# Reading a nanobody interface on a VOC family protein

An arginine on a beta strand offers a binder two things at once: a positively charged tip and a long stem to lean against. We find one at our site on a VOC family protein from the Terrabacteria group, along with an aromatic-bearing strand and a helix carrying a glutamate.

Here is the target: MSHRFRLDRIDQVCVVVRDLETALARYWTSLGVGPWRVYTFSAPIVRDMTYRGRPADFAMRVAFAQVGSLMLELLQPLRGPSIYDEFLARCGEGLHHVGLYVPNLDRALQAAQAAGFAVLQSGRGYGLTGDGGFAYLDTEAQLGVIVELIEAPRQRRPPDFTYPPAGGSTEAG

And here is the starting nanobody: QVQLQESGGGLVQAGGSLRLSCAVSGIIVSKYIVYWYRQAPGKQRELVAIIFPKGVIGYADSAKGRFTISRDNTKNTVYLQMDNLKPEDTAVYYCNAERGDDNYWGQGTQVTVSS

A model of the two together, with the target as the first chain:
Amino acid sequence: MSHRFRLDRIDQVCVVVRDLETALARYWTSLGVGPWRVYTFSAPIVRDMTYRGRPADFAMRVAFAQVGSLMLELLQPLRGPSIYDEFLARCGEGLHHVGLYVPNLDRALQAAQAAGFAVLQSGRGYGLTGDGGFAYLDTEAQLGVIVELIEAPRQRRPPDFTYPPAGGSTEAG
Amino acid sequence: QVQLQESGGGLVQAGGSLRLSCAVSGIIVSKYIVYWYRQAPGKQRELVAIIFPKGVIGYADSAKGRFTISRDNTKNTVYLQMDNLKPEDTAVYYCNAERGDDNYWGQGTQVTVSS
Repeated sequence: MSHRFRLDRIDQVCVVVRDLETALARYWTSLGVGPWRVYTFSAPIVRDMTYRGRPADFAMRVAFAQVGSLMLELLQPLRGPSIYDEFLARCGEGLHHVGLYVPNLDRALQAAQAAGFAVLQSGRGYGLTGDGGFAYLDTEAQLGVIVELIEAPRQRRPPDFTYPPAGGSTEAG
Repeated sequence: QVQLQESGGGLVQAGGSLRLSCAVSGIIVSKYIVYWYRQAPGKQRELVAIIFPKGVIGYADSAKGRFTISRDNTKNTVYLQMDNLKPEDTAVYYCNAERGDDNYWGQGTQVTVSS
């Protein structure tokens, strides 16, 4: 059996939203999802950005929370054009992509391209030492969902903030 | 036009408190995300606290438990209450208001914490 591109794990699920503030409050108050770690990603934190094969300068505010074994991401685009803007225009808010961690993004992209998937959008450098990367594959038409390949940085930047602001537990009362 | 004017800085002994104000004119402050940043000499500017239009609040790790951001919509003013101040809190503190492409900065107020 060939060791070609494989989607044998899902590490992240992302919902694209119009207003992150509203989404954080809804997930926390309605479903107890949190605490959230919040980042604003743009240049110079994210470098070498591409959008549909061209250099790009997109920006987004993201929030991450652990939900069981999965990382749930909420993403508000801040500056486009981007595939997040495309999704909002076409579908409104909703489930945008599934992601998986790969040990080496360049090798994973070579495998994905050999399997016939193009890169829709990519960026690098969001880790503490300027490492890490992500790439979105053109998988939606064939698979029904956008797949994101993620090379995790060795050390993540601290979040800009966490939500809720006082990480209280109801059990602590 | 649009002006953000910080005040309330000064010299204070370690363990003391200060309340910074960001008085805003030319925009309705509650429609903007408002940040407090600080910058010590030779250091990069860093986020301290954030308040969103609907009242969601966040703090950087260095500020948690000691600083409180708040907003008074009738005075169009955002505050940063700083308690249990430490020498490492010494910096120029800036307020910043952001909404879409709008991005406005104050001139900053100096906070100096002596040991």

Every structure and verdict here reflects how a computer model sees the interface, and none comes from the bench. Numbering runs sequentially along each chain, without an antibody scheme.

The arginine is the target's R61. At the start, the binder's Y35 hydrogen-bonds to it, while CDR2 lies against the target's E21, F161 and Y163. A script picks the substitutions, and each trial is made on, and compared with, the best design so far, which we call the reference. Substitutions always name binder residues.

## Trial 1: V56A

V56A, in CDR2, renders the binder far less potent in the prediction. Valine rests against the target's E21 and Y163 and forms a backbone hydrogen bond with E21. Alanine keeps both E21 interactions but no longer reaches Y163, which suggests that covering this ring matters. We keep valine.

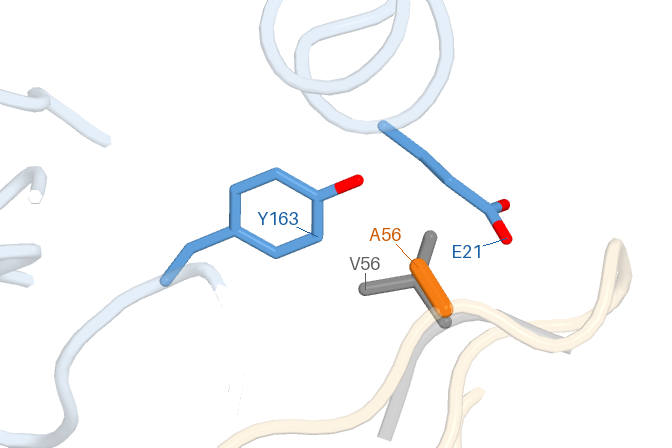
V56A beside the target's E21 and Y163, with the old side chain gray, the new one orange and target residues blue. Dashes in these pictures mark polar contacts in a single prediction; the description keeps to bonds found in a majority of the models.

## Trial 2: F52M

With F52M, also in CDR2, computed affinity declines relative to the reference. Phenylalanine lies against both E21 and F161 of the target, whereas methionine retains only E21. A flexible chain is probably a poor stand-in for a flat ring meeting another ring. Phenylalanine stays.

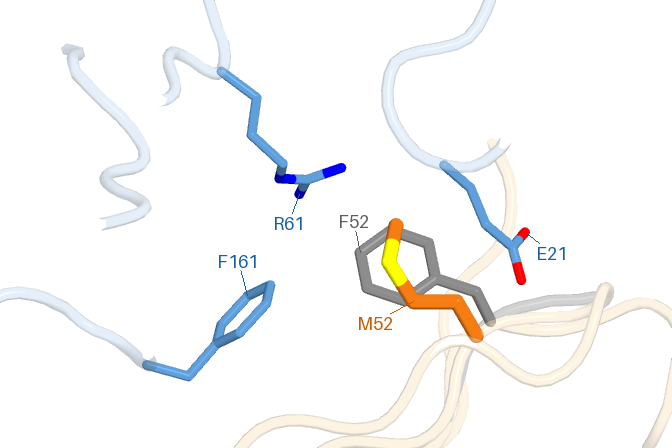
F52M with the target's E21, R61 and F161.

## Trial 3: I33W

I33W, in CDR1, is predicted to lose heavily on binding. Isoleucine only grazes the target's R61, and with tryptophan the model cannot place the binder reliably. We may infer that there is too little room for a double ring, and we discard it.

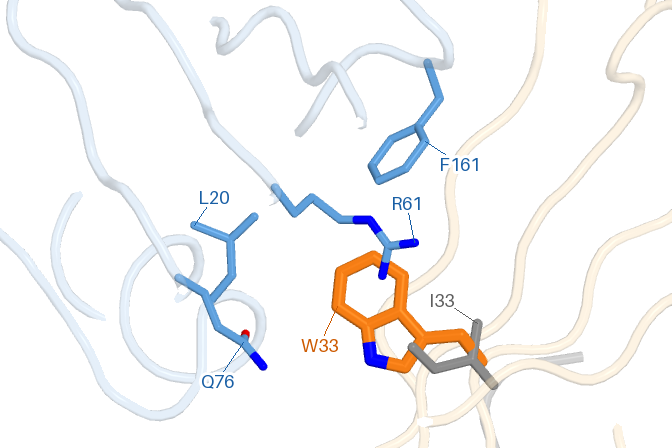
I33W with the target's L20, R61, Q76 and F161.

## Trial 4: I50V, P53F and V56L

With I50V, P53F and V56L in CDR2, the binder is expected to bind much worse. Yet V50 still meets the target's F161, F53 gains a backbone hydrogen bond with E21, and L56 adds L24 to valine's partners. These contacts do not explain the loss, and we cannot single out a culprit. The reference stands.

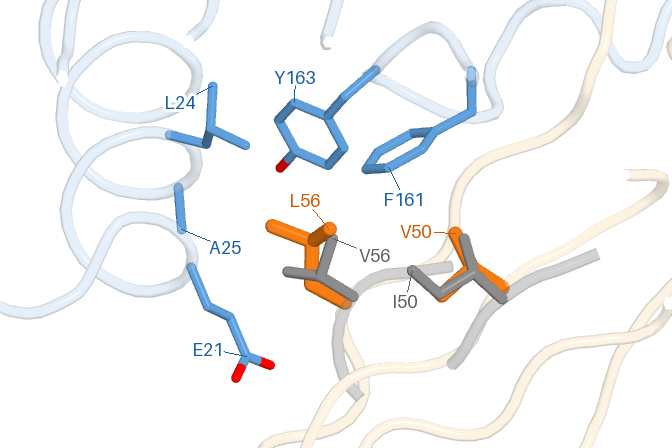
V56L and I50V with the target's E21, L24, A25, F161 and Y163.

## Trial 5: Y35S

Predicted binding strength for Y35S, in CDR1, is higher than for the reference. Serine gives up tyrosine's hydrogen bond to the target's R61 and finds no lasting partner, while the binder's framework residue L47 gains contact with F161. Perhaps removing the bulky ring lets the surfaces settle together, which would be worth more than the bond. We carry Y35S forward.

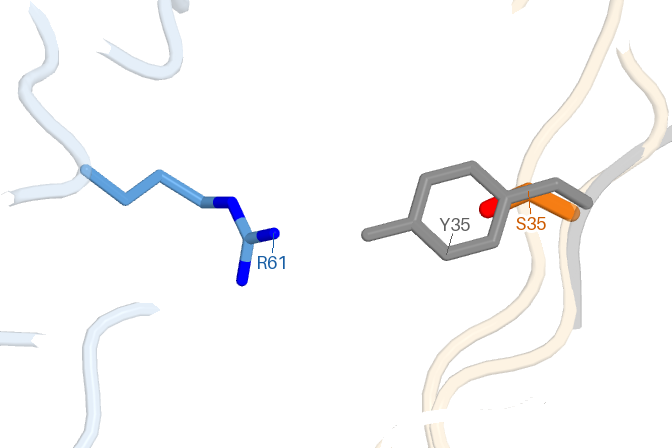
Y35S beside the target's R61.

## Trial 6: I33V

Against the new reference, I33V wins on modelled affinity. Valine, like isoleucine, just brushes the target's R61, but the binder's F52 now leans on that arginine too. Meanwhile, the binder's L47, Y59 and K64 lose their contacts with F161, P165 and T162, respectively. A smaller side chain may give F52 and R61 room to meet, which would also fit the tryptophan result. I33V joins the reference.

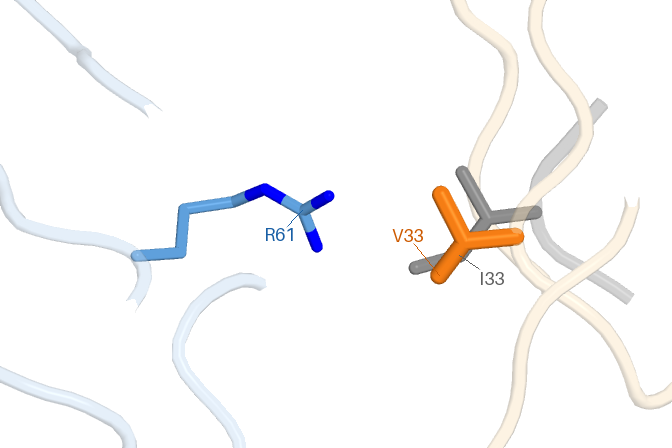
I33V beside the target's R61.

## Trial 7: S35D

S35D makes the binder less potent, as predicted against this reference. Neither serine nor aspartate holds a stable contact with the target, so the contacts offer no explanation. One possibility is that an unpaired charge is costly in this spot. Serine remains.

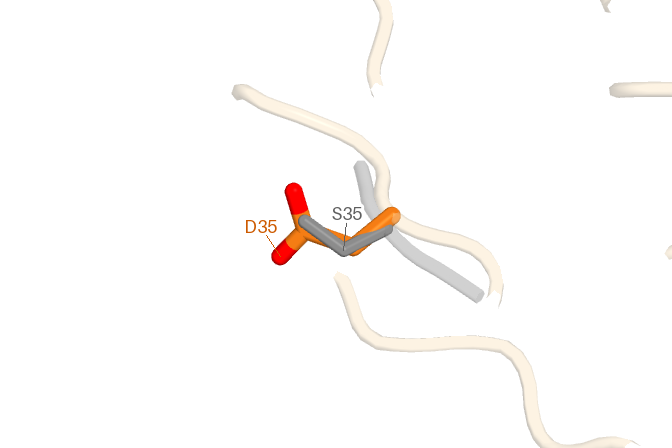
S35D, with no target residue close enough to draw.

## Trial 8: I50W, P53I and E98L

In silico, affinity falls sharply with I50W and P53I in CDR2 and E98L in CDR3. The binder adopts a different pose. Position 50 leaves the target's F161 for Y163, P164 and P165, hydrogen-bonding to Y163, while I53 meets F161 and makes a backbone bond with E21. Leucine cannot keep E98's salt bridge to R61. The new contacts apparently fail to make up for the old arrangement, and we keep none of the three.

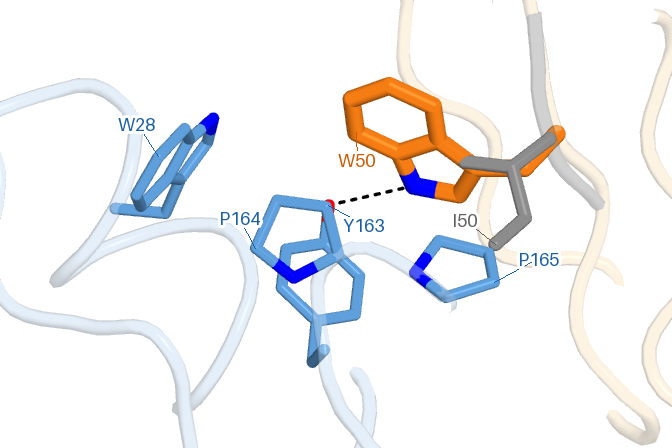
I50W with the target's W28, Y163, P164 and P165, with the two designs superimposed.

## Trial 9: G58D, Y59M and G100W

G58D and Y59M in CDR2, with G100W in CDR3, lose by a wide margin on predicted binding. The original residues make only glancing contacts, around the target's D160, F161 and L78, yet the variant has no dependable placement. Replacing glycines may crowd or strain the loops, though we cannot separate the effects. The reference is unchanged.

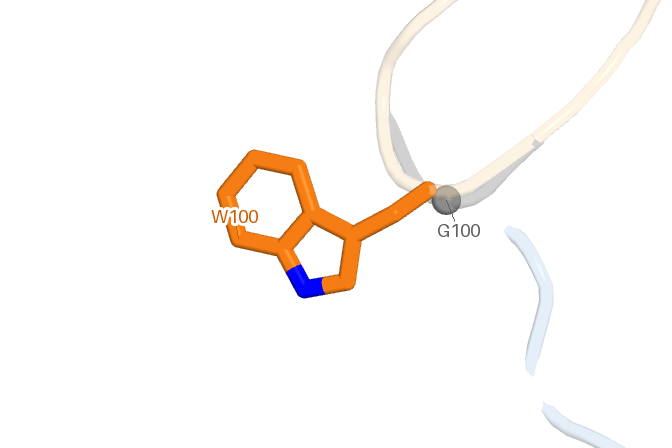
G100W in a superposition of the two designs, with no target residue close enough to draw.

## Trial 10: Y59S, R99K and N103F

With Y59S in CDR2 and R99K and N103F in CDR3, the model expects better binding. Position 59 still skims the target's D160 and F161, and position 99 still has no regular partner. F103, however, settles against L78, which asparagine did not hold. The binder's D101 also gains contact with R79, and its I57 with T170 and E171. A ring against a leucine is an attractive explanation, but no variant isolates it. All three go forward.

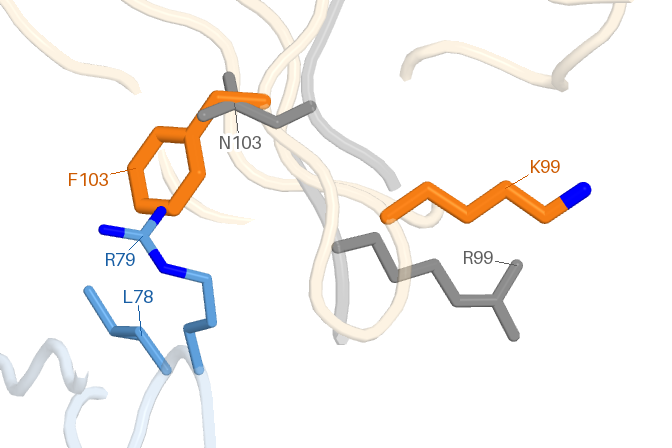
N103F and R99K with the target's L78 and R79.

## Trial 11: F52Y, P53W and I57L

Computed binding strength is far lower with F52Y, P53W and I57L, all in CDR2. In the reference, F52 touches the target's E21, R61 and F161, and I57 touches T170 and E171. The variant yields no trustworthy complex. Added bulk or the loss of proline's rigidity could be responsible, so we cannot blame tyrosine alone. We drop the set.

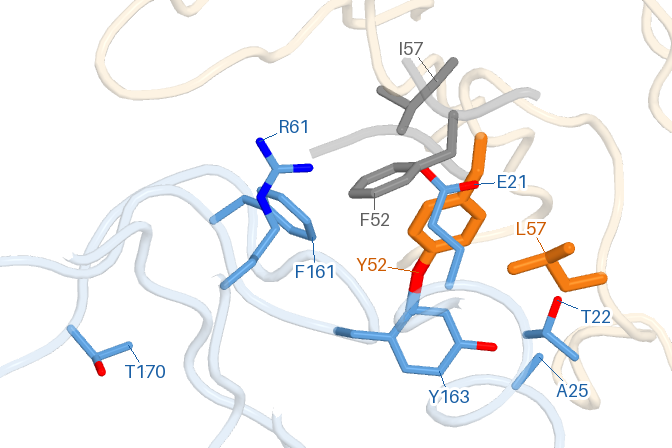
F52Y and I57L with target residues including E21, R61, F161 and T170.

## Trial 12: F52N, P53S and V56T

The variant with F52N, P53S and V56T loses badly on predicted affinity. Polar side chains replace three nonpolar ones that face the target's E21, R61, F161 and Y163, and the model finds no convincing way to dock the result. Plausibly this stretch of CDR2 needs its nonpolar surface. The reference holds.

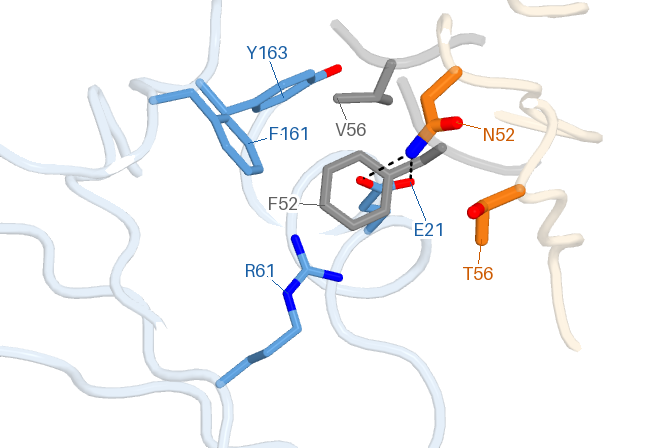
F52N and V56T with the target's E21, R61, F161 and Y163.

## Trial 13: V33E, G58V and D101F

V33E, G58V and D101F, one in each CDR, leave the binder far less potent by prediction. D101 had rested against the target's R79 and hydrogen-bonded to the backbone of G80, a bond phenylalanine's side chain cannot make. V33E adds charge near R61, and G58V adds bulk near F161. With no reliable pose, the cause stays open, and none is kept.

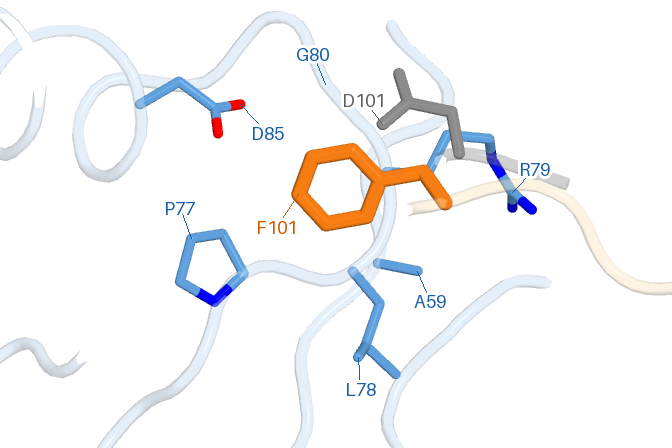
D101F with target residues including L78, R79 and G80, with the two designs superimposed.

## Trial 14: F52E

With F52E alone, computed affinity drops steeply. You might expect glutamate to pair with the target's R61, but it also brings negative charge toward E21 and removes the ring beside F161. No credible pose emerges. Taken with methionine, this suggests that the position favors an aromatic surface, and we retain F52.

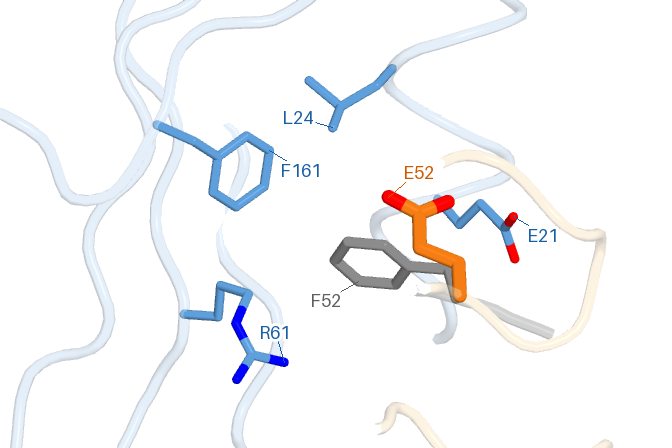
F52E superimposed on the reference, with the target's E21, L24, R61 and F161.

## Trial 15: F52G, G100A and F103M

F52G, G100A and F103M together are predicted to lose heavily. Glycine removes the ring serving the target's E21, R61 and F161, and the other two substitutions alter the surface facing L78. The binder's placement becomes uncertain. Losing F52 fits the earlier results, though the CDR3 changes may contribute. We set all three aside.

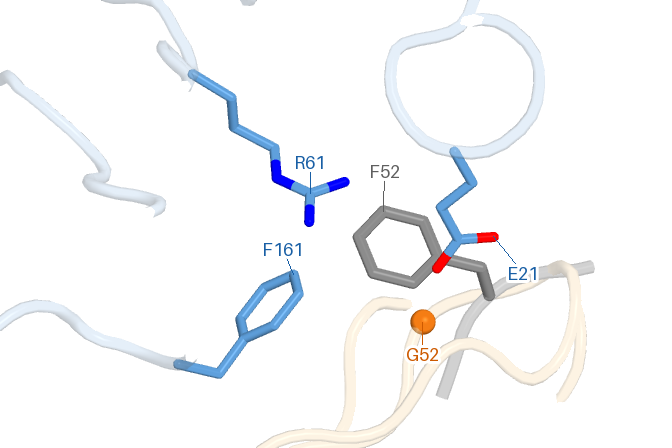
F52G with the target's E21, R61 and F161.

## Trial 16: E98Q

With E98Q in CDR3, the binder is expected to bind far worse. Glutamine has nearly glutamate's shape and still hydrogen-bonds to the target's R61, but the salt bridge is gone. The binder's D101 also loses its packing against R79, and I57 shifts from T170 and E171 to P165. This single substitution argues that the charge itself matters, so E98 stays.

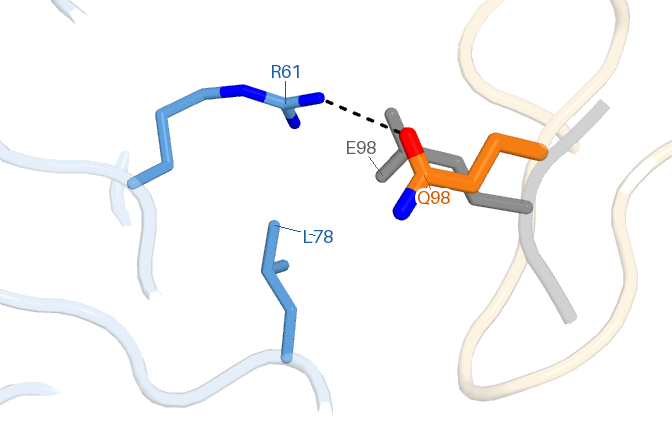
E98Q with the target's R61 and L78.

## Trial 17: E98Q, D101E and F103D

Modelled binding strength with E98Q, D101E and F103D is far below the reference. CDR3 loosens throughout: Q98 only grazes the target's R61, the longer E101 loses the bond to G80, and D103 lets go of L78. The binder's I57 also leaves T170 and E171. E98Q is costly by itself, so we cannot size the other two effects. None is adopted.

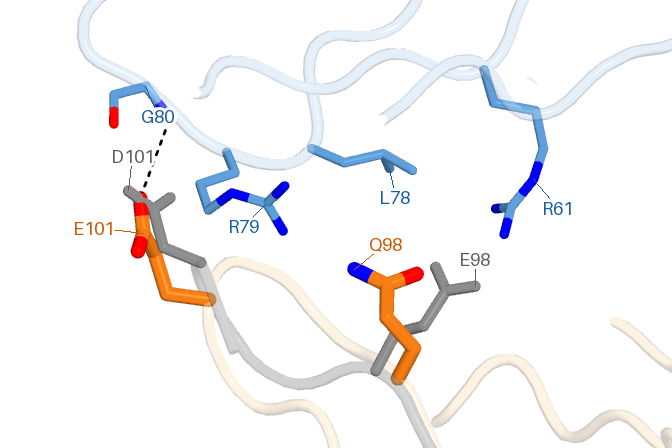
D101E and E98Q with the target's R61, L78, R79 and G80.

## Trial 18: G55N

G55N, in CDR2, roughly ties with the reference on predicted affinity. Asparagine preserves glycine's backbone hydrogen bond with the target's E21, an interaction that needs no side chain. The binder's I57 loses T170 and E171 at no evident cost, hinting that those contacts are secondary. We stay with glycine.

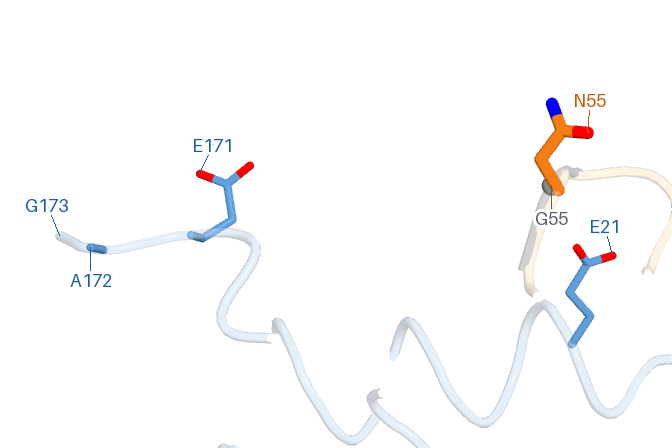
G55N with the target's E21, E171, A172 and G173.

## What this target wants

The best design comes from trial 10 and carries I33V, Y35S, Y59S, R99K and N103F. Its modelled interface is confident, and it is predicted to bind far better than the start.

Here is its sequence: QVQLQESGGGLVQAGGSLRLSCAVSGIIVSKYVVSWYRQAPGKQRELVAIIFPKGVIGSADSAKGRFTISRDNTKNTVYLQMDNLKPEDTAVYYCNAEKGDDFYWGQGTQVTVSS

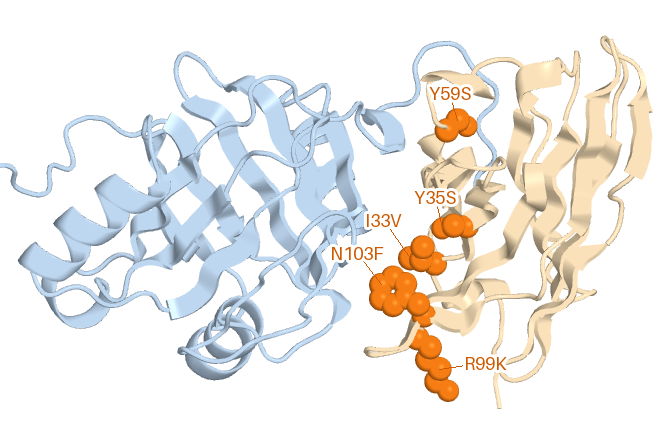
The final complex, with the target pale blue, the binder pale orange and side chains that differ from the start as orange spheres.

Around the target's R61, the predictions favor a negative charge at binder position 98, phenylalanine at 52, and modest, uncharged side chains in CDR1: valine at 33 and serine at 35.

They also favor nonpolar cover for the target's aromatic rings, with the binder's I50 and F52 on F161 and V56 on Y163. Binder residues 54 to 56 hold E21 through backbone hydrogen bonds, and K54 also bonds to T22. From the framework, L47 meets D160 and K64 bonds to T162. In CDR3, D101 against R79 and G80 and F103 against L78 complete the interface, though neither is tested alone.

The predictions argue against neutralizing E98, giving up the ring at 52, shrinking 56 to alanine, or putting tryptophan at 33 or aspartate at 35. Every combination that replaces P53 also fares poorly, although proline's own role remains unresolved.